Engineer: This site on the DUF2267 domain-containing protein from Pseudomonas mixes hydrophobic side chains with charges of both signs. How does a binder cover the greasy parts while giving the charged ones suitable company?

The target sequence is: MHINVEELDQSVKQALQWIADVDERMGTRNRRLAMTSLQCTLQAVRRQLDPDQVARLAKCLPIPLKGAMFENWRPAAPSPATSRSEFLGRIEETVFRNLDISVERGVKASLEVMCKRIPAEVVAEFAGRLPFDLRSLWSNEPLPYPGHGAV

The starting minibinder, 93 residues long, is: MTELEKKILNFARATDIFAEKVAEARKAGKINFDNKDLFDDLSRAYKALKRVRKFLFGDSEDTEEELEKFLDKEMEVLKEGEKRLEEYKRENS

Folding the sequences together gives this model.
């Protein structure tokens, strides 16, 4: 049996790189804070998705991060958040409220790292399930200006 | 390389395979979201990987032997979930 023993080591290294990237973008120099921010963000994104989409997202995660996304998951039909305010508000009701960083900064850093490290087709899939007004927070493509351009 | 490392990799792969099979069966109309036992099986499998993460990052009090035994049990549960999935698929063919 040919088992690639480096595969687990590489998955662990990738997870640590995700956490380091989140920490760098947050500017906190606190890996535990970055890990918690990423975990809360993964859980919030999971809640937006159908189970099929959750499975595709989970497949793209390093092994240590797969588990982080599913803590307290229930298949009961959760309604997706429909606004930035609602999406961030749900995260603020988690352990995130005890962190020394704003929900917006932690979530932005986490989503940016997800966009960087996840294949573009999977990013497009979960981005399509997020509130439209949230996309300007983390998107590589800013939301179009709505047409009230009088300055 | 170690027996534990092999079990971690095998379980993570089996979890992804089961998730894909559930997704395919749902897309084909053989199951739906009311088959909650299958999605509970998925949740349990991914929660087991959280315990693996804690061990790998040094945040766990588990010994290697305790984690190996845990993963053996979780693999059995996952295989039983796969069996139930195949039964649902046959019932709805």
């Amino acid at each position: 049996m040919h088992i690639n023993v480096e595969e687990l080591d590489q998955s662990v290294k990738q997870a640590l790189q995700w956490i380091a990237d989140v920490d760098e973008r947050m500017g906190t120099r606190n890996r535990r804070l970055a890990m918690t921010s990423l975990q809360c963000t993964l859980q919030a994104v999971r809640r937006q998705l159908d189970p099929d989409q959750v499975a595709r997202l989970a497949k793209c995660l390093p092994i240590p991060l797969k588990g982080a996304m599913f803590e307290n998951w229930r298949p009961a039909a959760p309604s997706p958040a429909t606004s930035r305010s609602e999406f961030l508000g749900r995260i603020e009701e988690t352990v995130f409220r005890n962190l020394d960083i704003s929900v917006e900064r932690g979530v932005k850093a986490s989503l940016e790292v997800m966009c960087k490290r996840i294949p573009a087709e999977v990013v497009a899939e979960f981005a399509g399930r997020l509130p439209f007004d949230l996309r300007s927070l983390w998107s590589n493509e800013p939301l179009p200006y709505p047409g009230h351009g009088a300055v | 390389m170690t027996e534990l490392e092999k079990k971690i990799l095998n379980f993570a792969r089996a979890t992804d395979i089961f998730a894909e099979k559930v997704a395919e069966a749902r897309k084909a109309g053989k199951i739906n979201f009311d088959n909650k036992d299958l999605f509970d099986d998925l949740s349990r499998a991914y929660k087991a990987l959280k315990r693996v993460r804690k061990f790998l990052f040094g945040d766990s009090e588990d010994t290697e032997e305790e984690l190996e035994k845990f993963l053996d049990k979780e693999m059995e549960v996952l295989k039983e979930g796969e069996k139930r999935l195949e039964e649902y698929k046959r019932e709805n063919s």

Analyst: It uses mainly its first two helices, set against helices and loops of the target. Every structure and binding outcome discussed here is a computational prediction, with nothing measured.

Engineer: What does L49V do? The binder's Leu49, in helix 2, rests against the target's Lys66.

Analyst: Predicted binding is sharply reduced, and the starting design remains the incumbent. The variant has no reliable placement on the target, so its contacts cannot be read. Valine is shorter and less comfortable in a helix, and may fail to reach the hydrocarbon stem of the lysine.

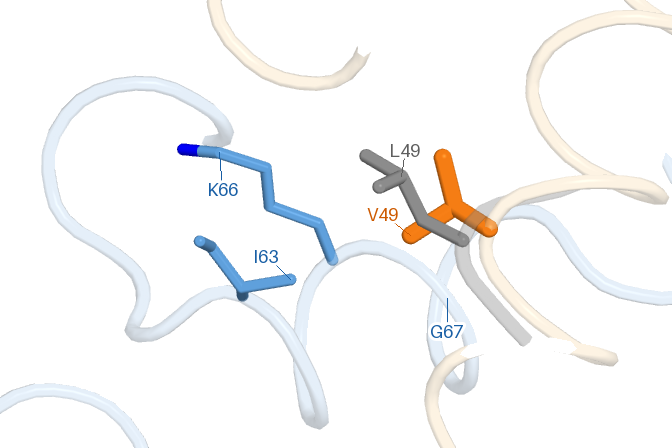
L49V, with the old side chain in gray, the new one in orange, and the target's Ile63, Lys66 and Gly67 in blue. Dashes in these pictures mark polar contacts in a single prediction; a bond that most other predictions lack is treated as absent in the text.

Engineer: In binder helix 1, Glu20 lies along the target's Lys59 and forms a salt bridge with it. How does E20Y fare?

Analyst: It reduces predicted binding and is set aside. The tyrosine only grazes the target's Ala55, which is probably poor compensation for a lost charge pair.

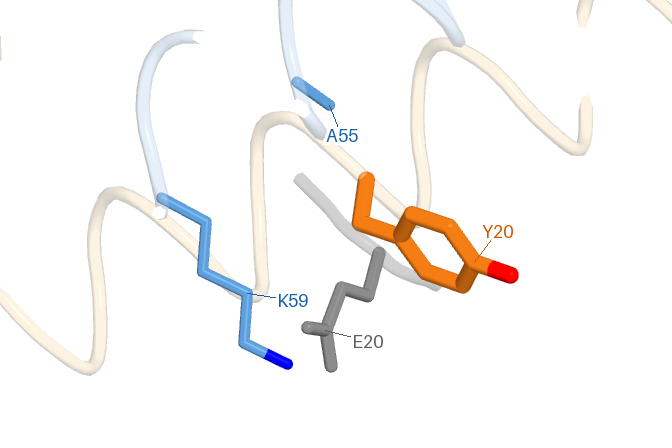
E20Y beside the target's Ala55 and Lys59.

Engineer: And F57D? The binder's Phe57, in helix 2, sits among the target's Leu16, Ile19 and Pro64.

Analyst: There is a large reduction in predicted binding. No trustworthy complex emerges, likely because a carboxylate would have to shed water in a hydrophobic patch that offers it no partner.

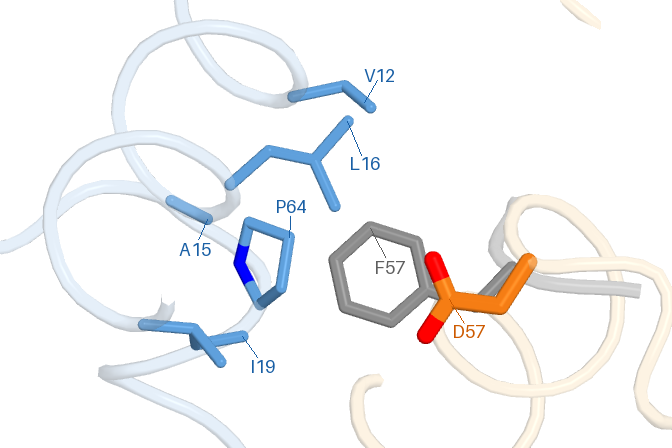
F57D with the target's Val12, Ala15, Leu16, Ile19 and Pro64.

Engineer: F33P changes a binder loop residue that touches the target's Pro51. What follows?

Analyst: Predicted binding is essentially unchanged, so the incumbent stays. The proline makes no lasting contact, and the binder's Phe39 also leaves the target's Pro51. Those contacts seem to contribute little here.

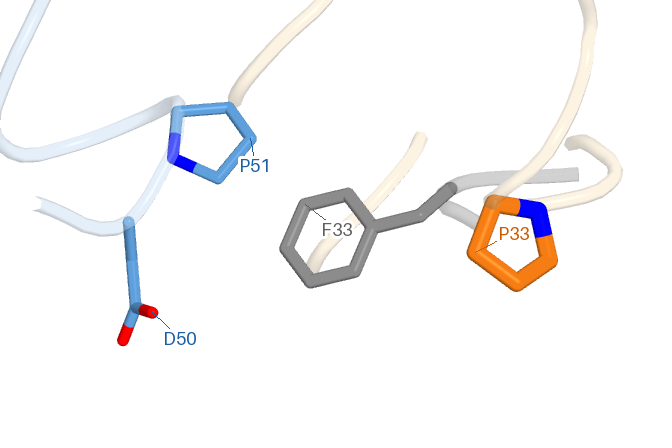
F33P near the target's Asp50 and Pro51.

Engineer: Glu5, in binder helix 1, leans on the target's Leu8 and lies close to its Asp9. What about E5A?

Analyst: Predicted binding is greatly improved, and this variant becomes the incumbent. The binder's Ala5 and Thr2 both meet the target's Val5. Its Arg53 gains a hydrogen bond to the target backbone at Pro64, while its Lys50 leaves the target's Gly67. Relief of repulsion between neighboring carboxylates is the likely cause, perhaps helped by alanine's preference for helices.

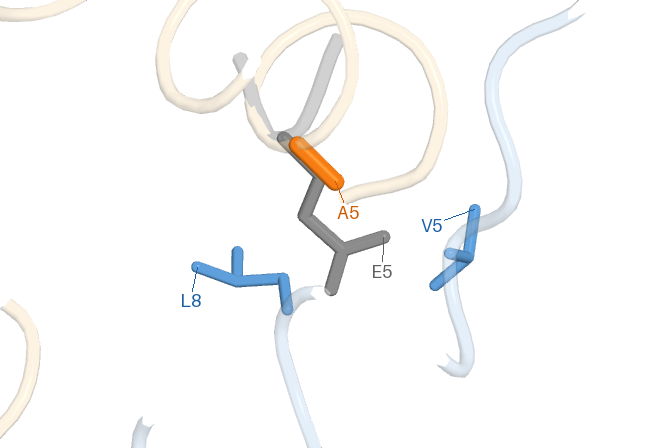
E5A with the target's Val5 and Leu8.

Engineer: With Ala5 in place, what does L42I do? Leu42, in binder helix 2, contacts the target's Trp73.

Analyst: It leaves predicted binding about the same and is not kept. The isoleucine brushes the target's Phe70, which the binder's Lys47 now contacts too. One modest hydrophobic contact may simply be traded for another.

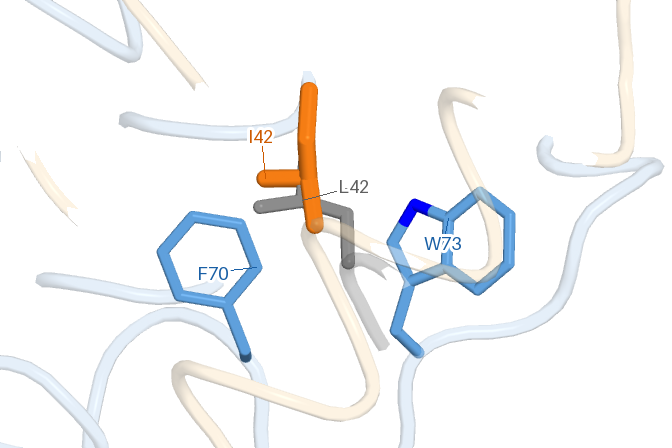
L42I beside the target's Phe70 and Trp73.

Engineer: Back at the binder's Glu20, the salt-bridge partner of the target's Lys59, how does E20L compare?

Analyst: Predicted binding is reduced relative to the incumbent. Leucine settles on the target's Ala55, and the binder's Arg53 loses its backbone hydrogen bond. Since an aromatic and an aliphatic replacement both fall short, the negative charge is probably what counts.

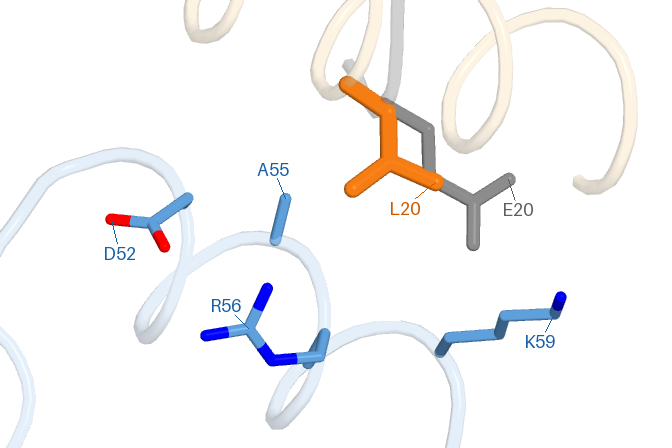
E20L with the target's Asp52, Ala55, Arg56 and Lys59.

Engineer: One turn along that helix, the binder's Ala23 sits against the target's Pro51 and Asp52. What happens with A23Y?

Analyst: The mutation strongly reduces predicted binding. Tyrosine keeps those neighbors and adds the target's Val54 and Ala55, but packing is lost between binder Thr2 and target Val5, and between binder Glu20 and target Lys59. The ring may wedge the helix out of position.

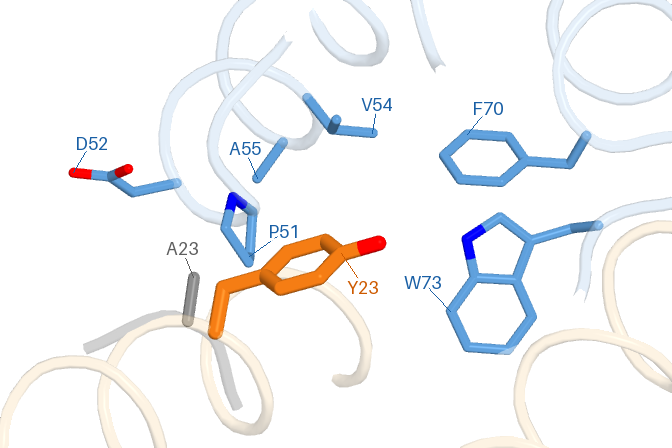
A23Y among the target's Pro51, Asp52, Val54, Ala55, Phe70 and Trp73.

Engineer: And A23L, replacing the same alanine?

Analyst: Again predicted binding is much reduced, so Ala23 stays. Leucine touches only the target's Asp52, and the backbone hydrogen bond from the binder's Arg53 disappears. Together these variants suggest there is little room at this position.

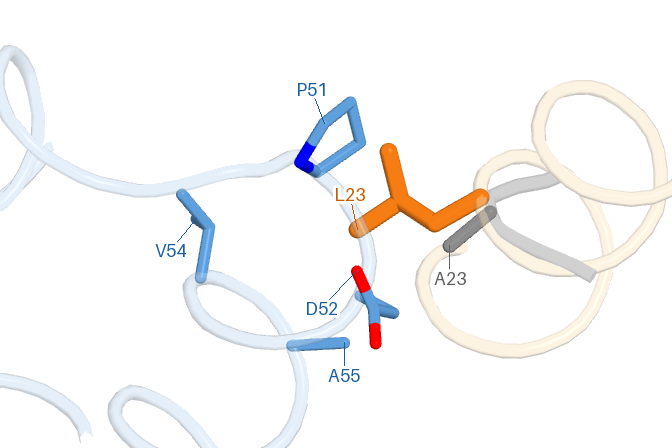
A23L with the target's Pro51, Asp52, Val54 and Ala55.

Engineer: L49K puts lysine where the binder's leucine meets the target's Lys66. How does that go?

Analyst: Predicted binding is heavily reduced, with no dependable bound arrangement. Two lysines side by side would be expected to repel. Taken with valine's result, this suggests the position needs both leucine's shape and its lack of charge.

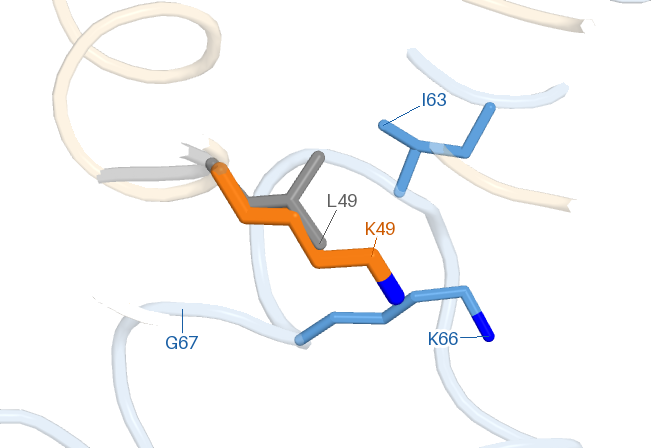
L49K laid onto the earlier design's pose, with the target's Ile63, Lys66 and Gly67.

Engineer: Asp16, in binder helix 1, touches the target's Lys59 and forms a salt bridge with its Lys66. What does D16W do?

Analyst: It brings a steep reduction in predicted binding. The binder's position becomes uncertain, but a plausible reading is that tryptophan removes a charge pair and forces bulk between the lysines.

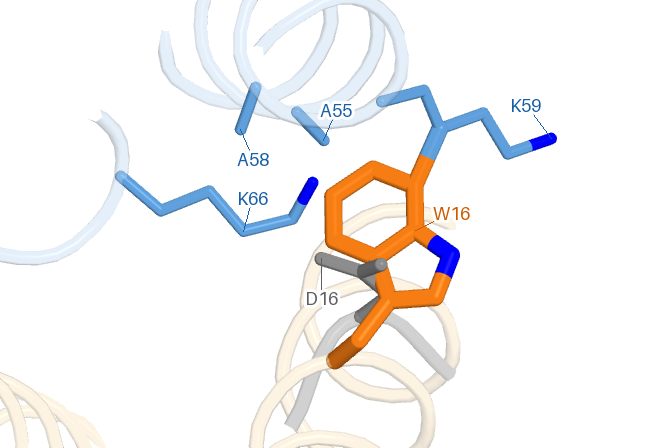
D16W with the target's Ala55, Ala58, Lys59 and Lys66.

Engineer: In the incumbent, Phe39 of helix 2 rests on the target's Pro75. What about F39W?

Analyst: This improves predicted binding, making E5A/F39W the incumbent. Tryptophan keeps that contact and also reaches the target's Pro51 and Trp73. Its broader ring system probably spans these nonpolar surfaces better.

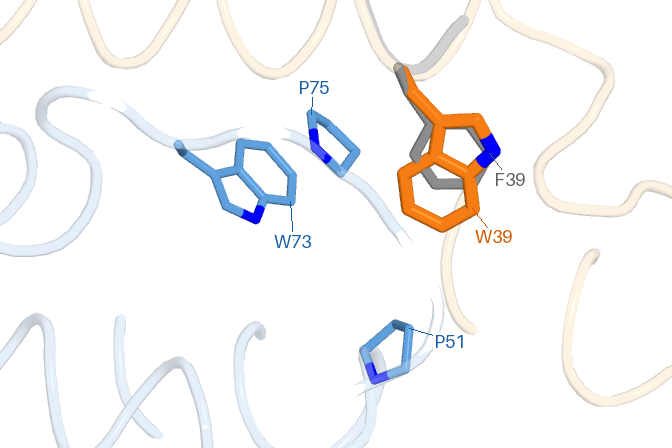
F39W with the target's Pro51, Trp73 and Pro75.

Engineer: Tyr46, also in binder helix 2, lies against the target's Ala58 and Phe70. How does Y46G fare?

Analyst: Predicted binding is improved, and the incumbent is now E5A/F39W/Y46G. Glycine only skims the target's Gly67, Phe70 and Glu71. However, the binder's Thr15 and Ala19 now meet the target's Phe70, and its Asp16 lies against the target's Lys66. Packing is lost between binder Ser43 and target Trp73, and between binder Lys50 and target Glu71. Removing the ring may let helix 1 settle closer, outweighing glycine's usual cost in a helix.

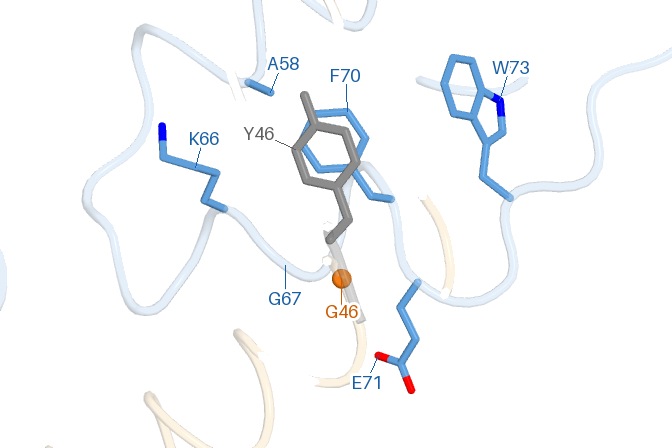
Y46G with the target's Ala58, Lys66, Gly67, Phe70, Glu71 and Trp73.

Engineer: Leu9, in binder helix 1, contacts the target's Ile3, Glu7 and Leu8. What does L9S change?

Analyst: Predicted binding holds roughly level, and leucine is retained. Serine makes only glancing contact with the target's Leu8 and Ile63. The binder's Asp59 gains a salt bridge to the target's Arg32, its Phe33 leaves the target's Ala77, and its Lys47 moves away from the target's Glu71 and Arg74. These shifts may offset one another, but they do not clearly explain why losing leucine costs so little.

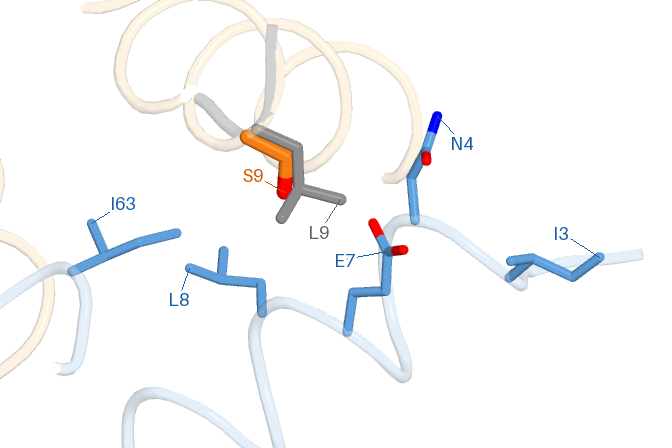
L9S with the target's Ile3, Asn4, Glu7, Leu8 and Ile63.

Engineer: The binder's Phe33 now touches the target's Pro51, Pro75, Ala76 and Ala77. What does F33P do in this setting?

Analyst: Once more predicted binding is about unchanged, and the incumbent stands. Proline finds no stable partner, and the binder's Lys47 is no longer near the like charge of the target's Arg74. Even with its wider reach, the phenylalanine appears dispensable.

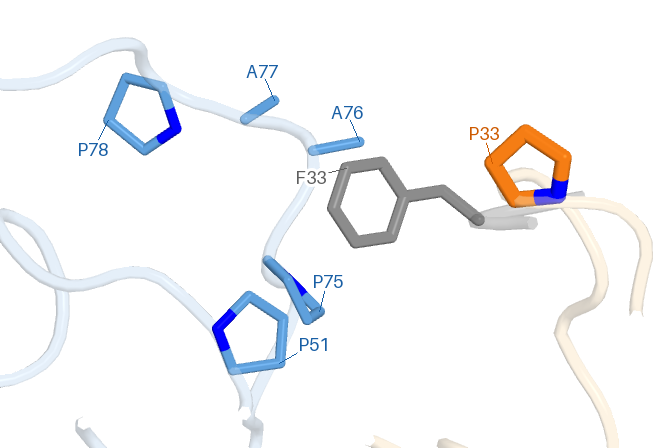
F33P with the target's Pro51, Pro75, Ala76, Ala77 and Pro78.

Engineer: Which design ranks best overall?

Analyst: E5A/F39W/Y46G, which has a confidently modelled interface and greatly improved predicted binding over the start. Its sequence is: MTELAKKILNFARATDIFAEKVAEARKAGKINFDNKDLWDDLSRAGKALKRVRKFLFGDSEDTEEELEKFLDKEMEVLKEGEKRLEEYKRENS

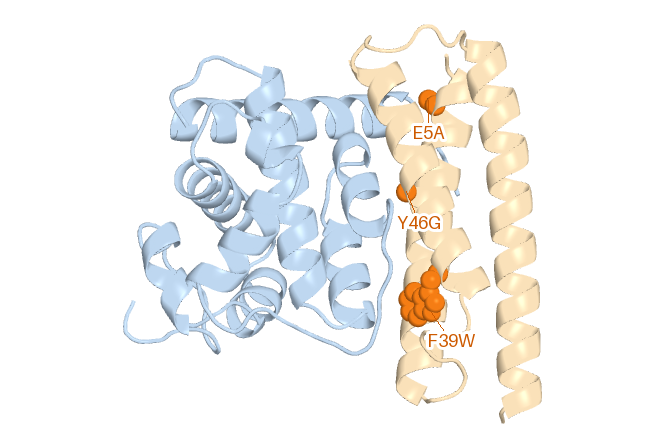
The whole final complex, with the target in pale blue, the binder in pale orange, and the changes E5A/F39W/Y46G as orange spheres.

Engineer: So what does this target want from a binder?

Analyst: The predictions favor hydrophobic anchors on binder helix 2: Phe57 in the target's Leu16, Ile19 and Pro64 patch, Leu49 against the target's Lys66, and Trp39 across the target's Pro51, Trp73 and Pro75. On helix 1 they favor the acidic Asp16 and Glu20, paired with the target's Lys66 and Lys59 respectively.

They also favor small binder residues in certain places, namely alanine at 5 and 23 and glycine at 46, while positions 9, 33 and 42 tolerate the mutations tried. They argue against an acid near the target's Asp9, bulk at binder position 23, hydrophobic replacements for the paired acids, a shorter branched side chain at 49, and charge at 49 or 57.